# Reshaping a minibinder against a Clp protease subunit

The target is the proteolytic subunit of the ATP-dependent Clp protease from Pseudonocardiaceae, and the starting design is a helical minibinder of 63 residues. All structures and binding outcomes here are computed, not measured.

Target sequence: MAASYSDPLFGRMFEGRIVVLGGEVDDTVAGAIVSQLVLLDRASPTEDIRLYITSPGGSLSAGFAIHDAMNQVSADVSTWAVGFVGSVAQFLLCAGAPGKRYALPTARIAMRQPRPTLPATDVAAHSDLYEGWQRELVELTARRTGRDPATVARDLRDGRTMSAMEAKEYGIVDHVVAATRSAPQNN

Starting design: STNELYKLFGKILFSEVYSYLKSRGEDKKADELEKAFKEYLKTNVNLNTLMDFADKILEIINK

A model of the two together, with the target as the first chain:
Amino acid sequence: MAASYSDPLFGRMFEGRIVVLGGEVDDTVAGAIVSQLVLLDRASPTEDIRLYITSPGGSLSAGFAIHDAMNQVSADVSTWAVGFVGSVAQFLLCAGAPGKRYALPTARIAMRQPRPTLPATDVAAHSDLYEGWQRELVELTARRTGRDPATVARDLRDGRTMSAMEAKEYGIVDHVVAATRSAPQNN
Amino acid sequence: STNELYKLFGKILFSEVYSYLKSRGEDKKADELEKAFKEYLKTNVNLNTLMDFADKILEIINK
């Protein structure tokens, strides 16, 4: 018997129902995240899944695929901000199950417009598509935070960066995790 | 393009589980997984069909 490095995704999934979104969001990362969410949900559709997020953002369309999976699965998906969480990753943070959105105490959360992944000439040719995605990002974020869409749009344009407590006050998360060195279950 | 995205997602899911099964010497289950993946690819795929594929994966694993 050998614990193979070819087994890291599957072994991690069954040990704790923990999914980690780290680094830039693209289609390959989204596929890994969606696959984990879907498999964990089908294995235990009534037990929470924990989605830890430490990511500067990335592709809007890949982010929406993760968002769709978070909403479609039967299990609640809790979200946990660790380190820096920006752009589309900040959107995914606020899209966690109601009451189950967390930030670690030193997390930094940035509202930033996702950057086009296409050359400027291709962006102009696809402007209606990007406008539609950006509008939906604003609307969904507004619903999830309770902020009006104009405020959300401005904060995304300006690159508003928040501490964990500011993100709670804004409505991006529900809880800031208390820092403790004693027991894992002291909240 | 949604169909192509979920073909990629299904491939990623298939590849991870296939690697797991092979690493454990579960060749028969890996063959069943390949058949299930081929069935997944036969039609337009989406998130719902990916979830159905996940159900099938769990049936195979839990035999």

Two binder helices form the interface. On helix 1, F9 rests against target A30, G31, V34 and A65, while Y20 reaches target D7 and F10. Helix 3 lays M51, A54 and L58 along target V38, L39 and R42, and its D55 forms a salt bridge with that arginine.

Each step makes substitutions in the running best, initially this design.

## Step 1: L50M and L58F

On helix 3, L50 grazes target V34 and V38, while L58 meets target L39, R42 and A43. The variant keeps about the same predicted affinity. M50 settles against target V34 and S35 and F58 adds target F14, but neither substitution is retained.

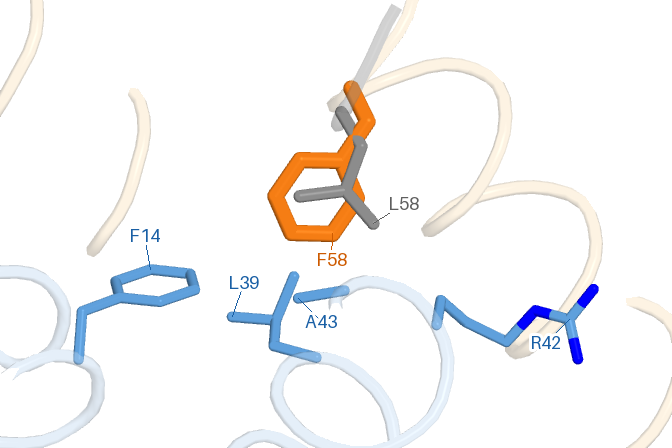
L58F beside target F14, L39, R42 and A43, with the old side chain gray, the new one orange and target residues blue. Only one of the repeated predictions is pictured each time, with dashes for its possible hydrogen bonds; the description keeps to bonds found in a majority of the models.

## Step 2: Y20W

Y20, on helix 1, lies against target D7 and F10. The variant is expected to roughly match the affinity of the running best, which stays unchanged. W20 contacts target P8 instead, apparently an even trade.

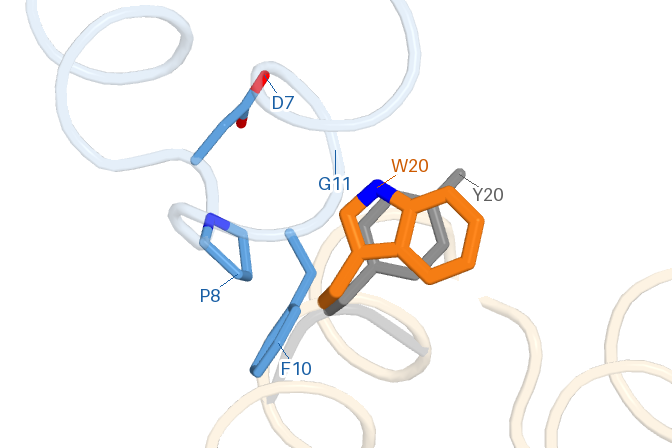
Y20W with target D7, P8, F10 and G11.

## Step 3: E16M

E16, on helix 1, has no lasting contact with the target. With E16M, the binder is predicted to grip better, and it becomes the running best. M16 lies against target Q36, so a flexible nonpolar chain probably supplies packing that glutamate does not.

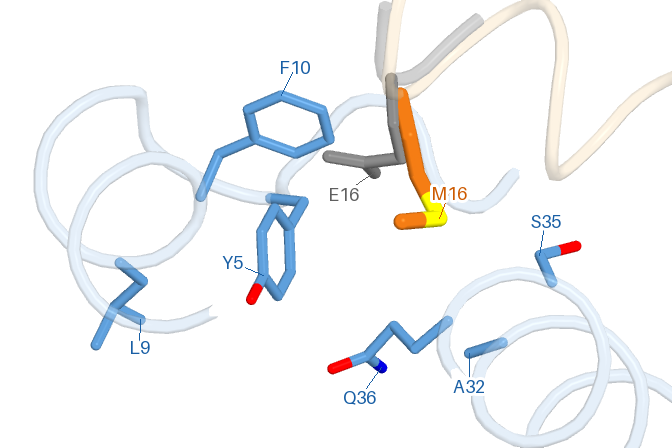
E16M near target F10, S35 and Q36.

## Step 4: S23T, L50F and A54V

S23 on helix 1 brushes target D7, L50 skims target V34 and V38, and A54 sits against target V38. With these substitutions, the binder is predicted to bind far more loosely. No reliable pose emerges; larger side chains may crowd helix 3, but the cause is unresolved.

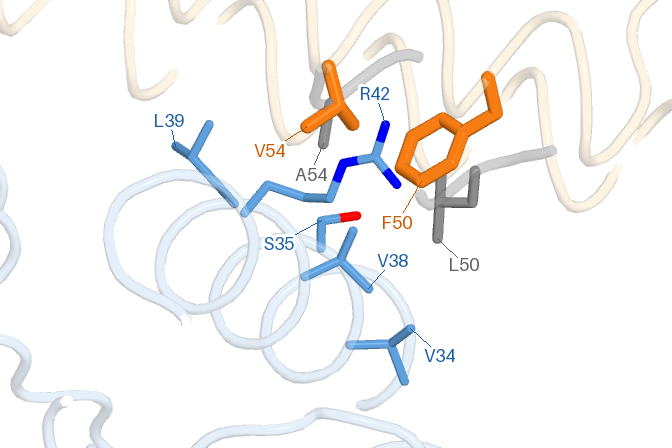
A54V and L50F facing target V34, V38 and L39.

## Step 5: I57V

I57, on helix 3, contacts target L39. The predicted hold after I57V is neither tighter nor looser, and the running best stands. Valine keeps the contact, suggesting that isoleucine's extra carbon is dispensable.

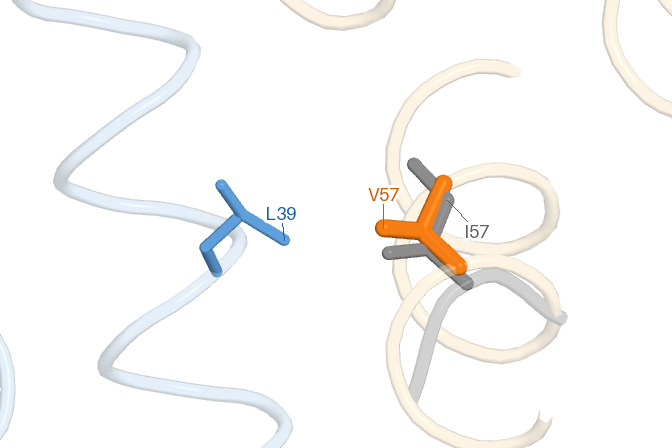
I57V beside target L39.

## Step 6: M51F

M51 lies among target V38, R42 and Q72. The M51F variant roughly keeps its computed affinity and is set aside. The ring preserves those contacts and adds target V73, while binder L47 loses target A69, perhaps offsetting the addition.

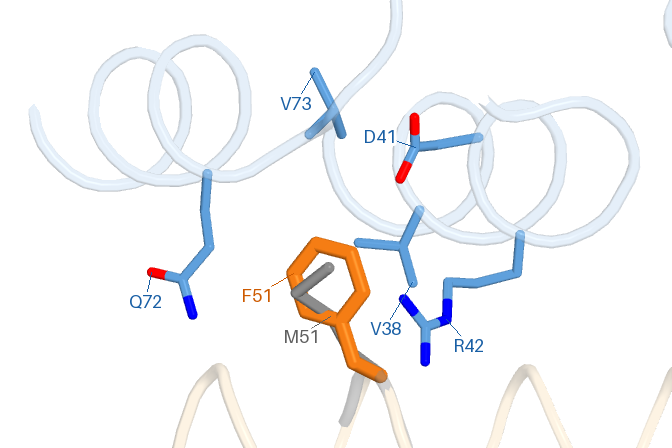
M51F among target V38, R42, Q72 and V73.

## Step 7: L5R, N48H and I57V

L5 on helix 1 touches target D27; on helix 3, N48 hydrogen-bonds to target Q72 and I57 meets target L39. The variant is expected to gain affinity, and all three substitutions carry forward.

R5 forms a salt bridge with target D27 and a hydrogen bond to target S61. H48 only brushes target Q72, and V57 keeps target L39. Pairing a positive charge with the aspartate is the likeliest benefit, though L5R is not tested alone.

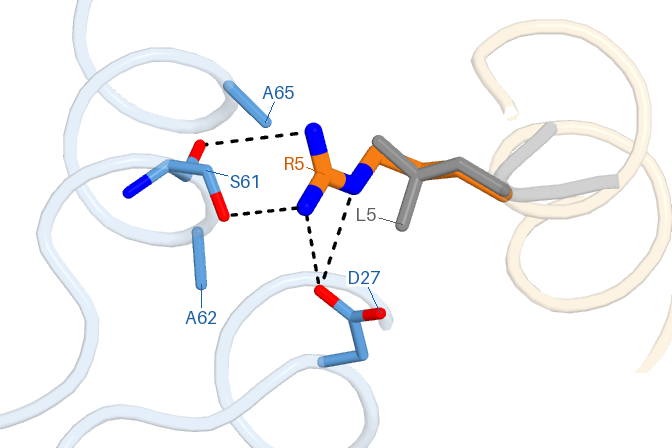
L5R with target D27, S61, A62 and A65.

## Step 8: L13K and D55R

L13, on helix 1, rests on target S35 and L39, and D55 pairs with target R42. With both substitutions, the modelled binder grips far worse and has no dependable pose. Burying lysine's charge and placing two arginines together are both plausible causes.

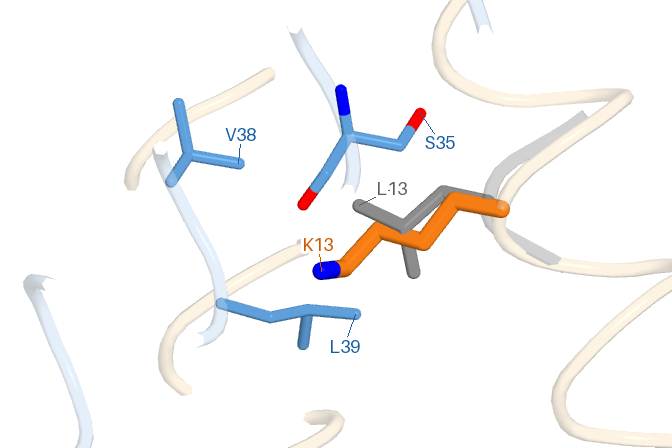
L13K laid onto the earlier design's pose, beside target S35, V38 and L39.

## Step 9: R5I and M16L

R5 engages target D27 and S61, and M16 meets target Q36. Once both are replaced, predicted binding is much looser. I5 touches target D27 but cannot make arginine's polar bonds, while L16 merely skims target F10 and S35. Either loss could matter.

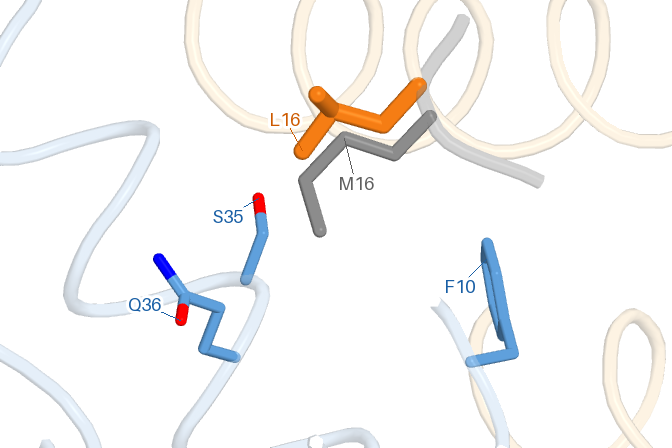
M16L near target F10, S35 and Q36.

## Step 10: L47I, M51Y and L58F

On helix 3, L47 contacts target D68, A69 and Q72; M51, target V38 and Q72; and L58, target F14, L39, R42 and A43. The predicted effect is a much looser hold.

I47 retains only target Q72, Y51 leaves that residue and hydrogen-bonds to target D41, and F58 loses target F14. Lost packing may outweigh the new bond.

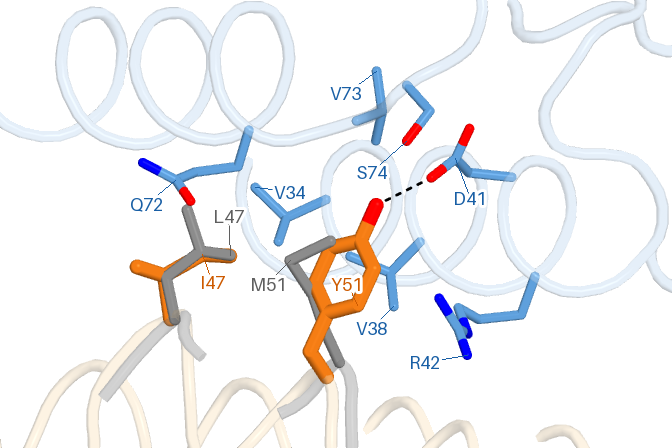
M51Y and L47I near target V38, D41, R42 and Q72.

## Step 11: M51L

M51 lies between target V38 and Q72. The M51L variant loses predicted affinity. L51 touches target V38 and R42 but misses target Q72, suggesting that leucine lacks the reach of methionine or phenylalanine.

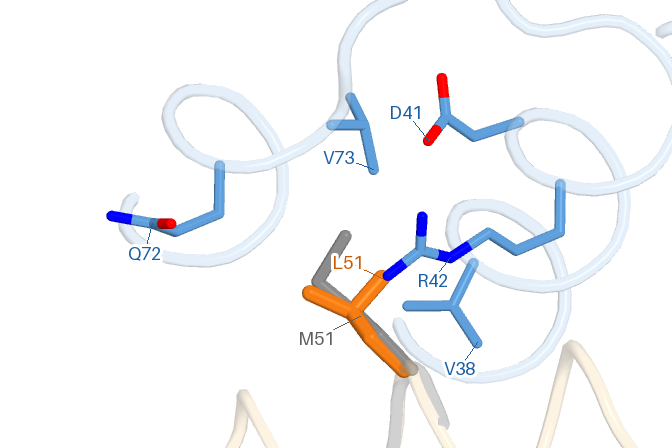
M51L among target V38, R42 and Q72.

## Step 12: S15E and I61M

Neither S15 on helix 1 nor I61 on helix 3 touches the target consistently. The variant is expected to gain affinity and becomes the running best. E15 still has no stable partner, but M61 reaches target F10 as binder V17 loses it. Methionine packs well against aromatic rings, a plausible explanation, although E15 may contribute.

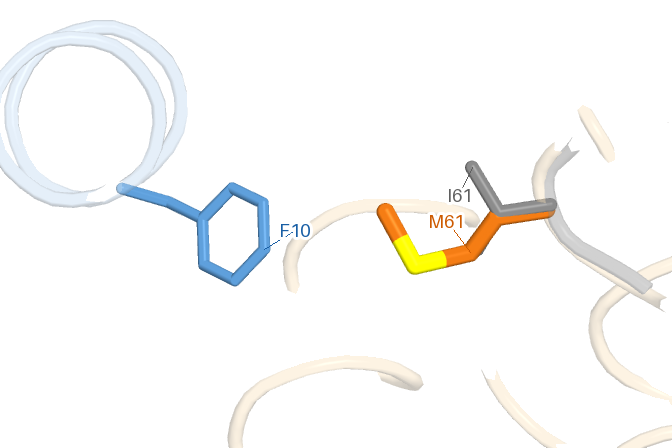
I61M beside target F10.

## Step 13: L58A

L58 spans target F14, L39, R42 and A43. With L58A, the binder is predicted to grip worse. Alanine reaches only target R42 and A43, probably leaving the hydrophobic part of this patch poorly covered.

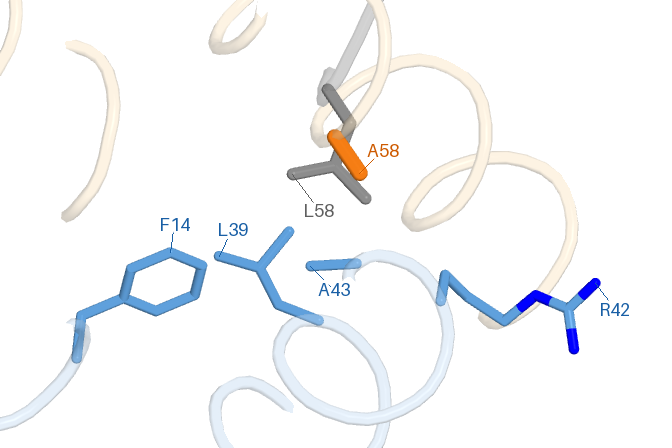
L58A facing target F14, L39, R42 and A43.

## Step 14: V17A, R24M and M51E

On helix 1, V17 grazes target F10 and L39, and R24 grazes target D7. M51 contacts target V38, R42 and Q72. Once all three change, computed binding is far looser.

A17 skims target F10, and M24 has no regular partner. E51 hydrogen-bonds to target Q72 but sits near target D41, so charge repulsion is a likely contributor.

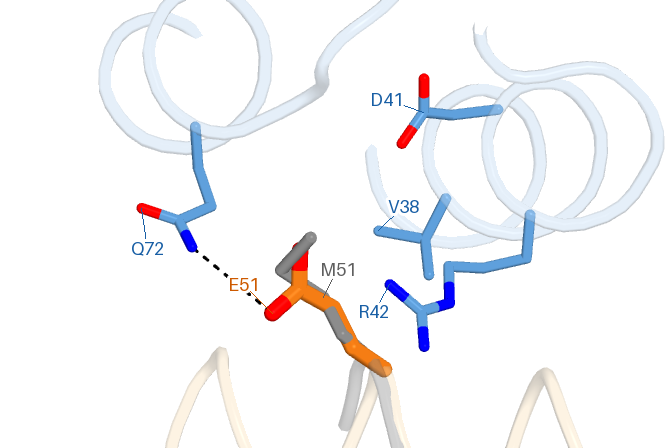
M51E near target V38, D41, R42 and Q72.

## Step 15: R5M and F9M

R5 bonds with target D27 and S61, while F9 covers target A30, G31, V34 and A65. The modelled hold after these substitutions is much looser. M5 touches only target A65, and M9 keeps just target V34 and a backbone hydrogen bond to target S35. Losing the salt bridge and the ring's broad packing may both hurt.

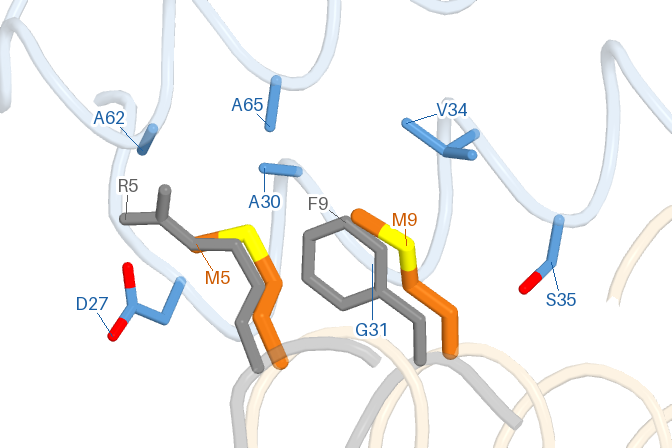
F9M and R5M with target D27, G31, V34 and A65.

## Step 16: L13Y

L13 sits against target S35 and L39. The L13Y variant loses a great deal of predicted affinity. It cannot be placed with confidence; tyrosine may be too bulky or polar here.

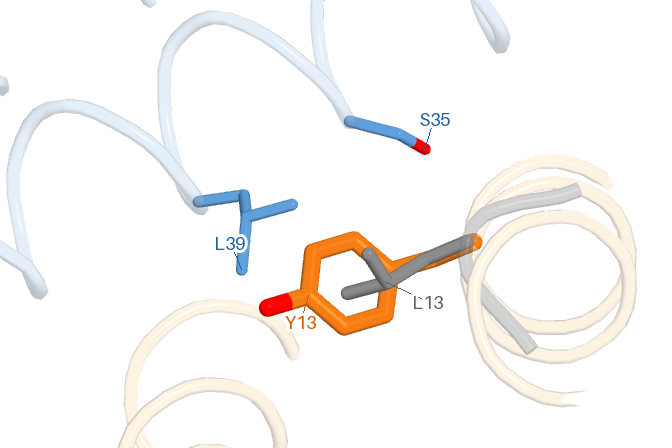
L13Y beside target S35 and L39.

## Step 17: F9L and M16I

F9 covers the patch around target G31, and M16 now touches target F10 and Q36. The variant is expected to lose affinity sharply. Without a trustworthy pose, contacts cannot explain why, though both branched replacements may fit poorly.

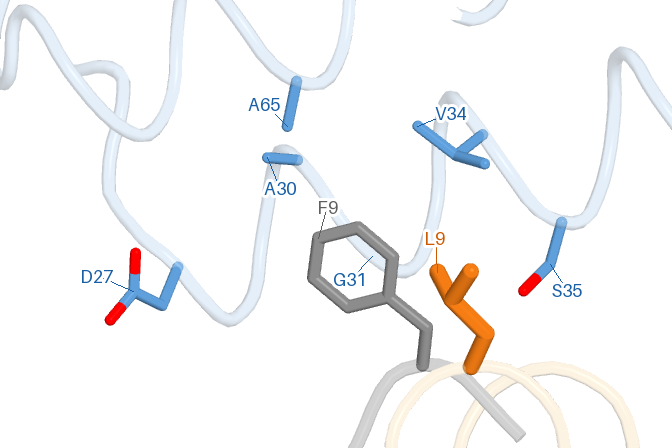
F9L near target A30, G31, V34 and A65.

## Step 18: M61E

M61 rests on target F10. With M61E, the modelled binder grips worse. E61 makes no lasting contact, supporting the inference that this ring prefers a nonpolar neighbour.

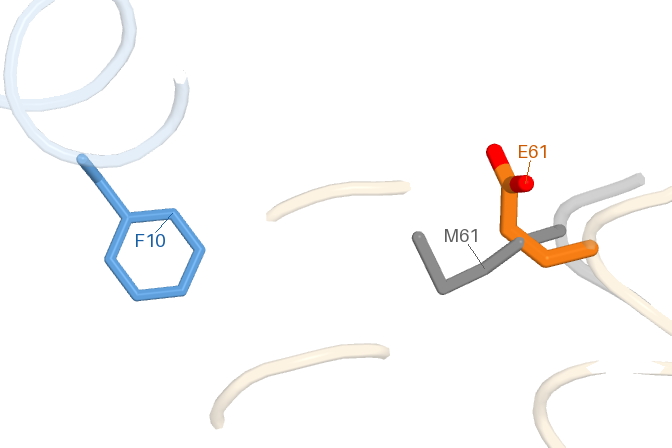
M61E beside target F10.

## What this target wants from a binder

The overall best comes from step 12 and carries L5R, S15E, E16M, N48H, I57V and I61M. It is predicted to bind far better than the start, with a confidently modelled interface.

Final design: STNERYKLFGKILFEMVYSYLKSRGEDKKADELEKAFKEYLKTNVNLHTLMDFADKVLEIMNK

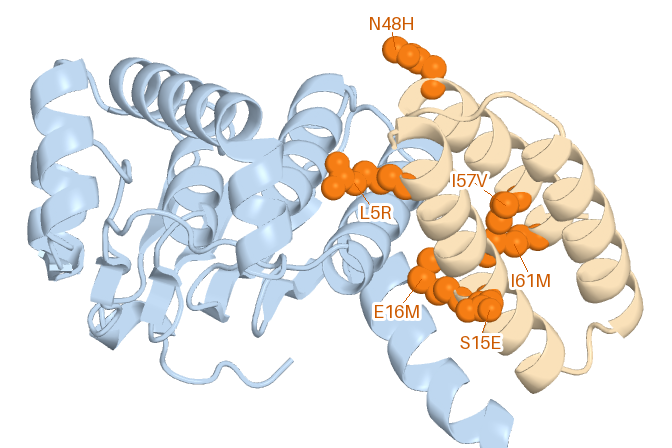
The final complex, with the target pale blue, the binder pale orange and side chains that differ from the start as orange spheres.

On helix 1, the predictions favor arginine at 5 for target D27 and S61, phenylalanine at 9 over target G31 and V34, leucine at 13 against target S35 and L39, and methionine at 16 for target F10 and Q36. Support for positions 5 and 9 comes only from combined substitutions.

On helix 3, they favor methionine or phenylalanine at 51 to span target V38 and Q72, a large hydrophobic residue at 58 for target F14 and L39, and methionine at 61 for target F10. Keeping L47 and the D55 salt bridge looks prudent, while 57 accepts valine or isoleucine.

The predictions argue against tyrosine at 13, leucine at 51, alanine at 58 and glutamate at 61. Less directly, they also disfavor charge at 13, an acid near target D41 and a base facing target R42.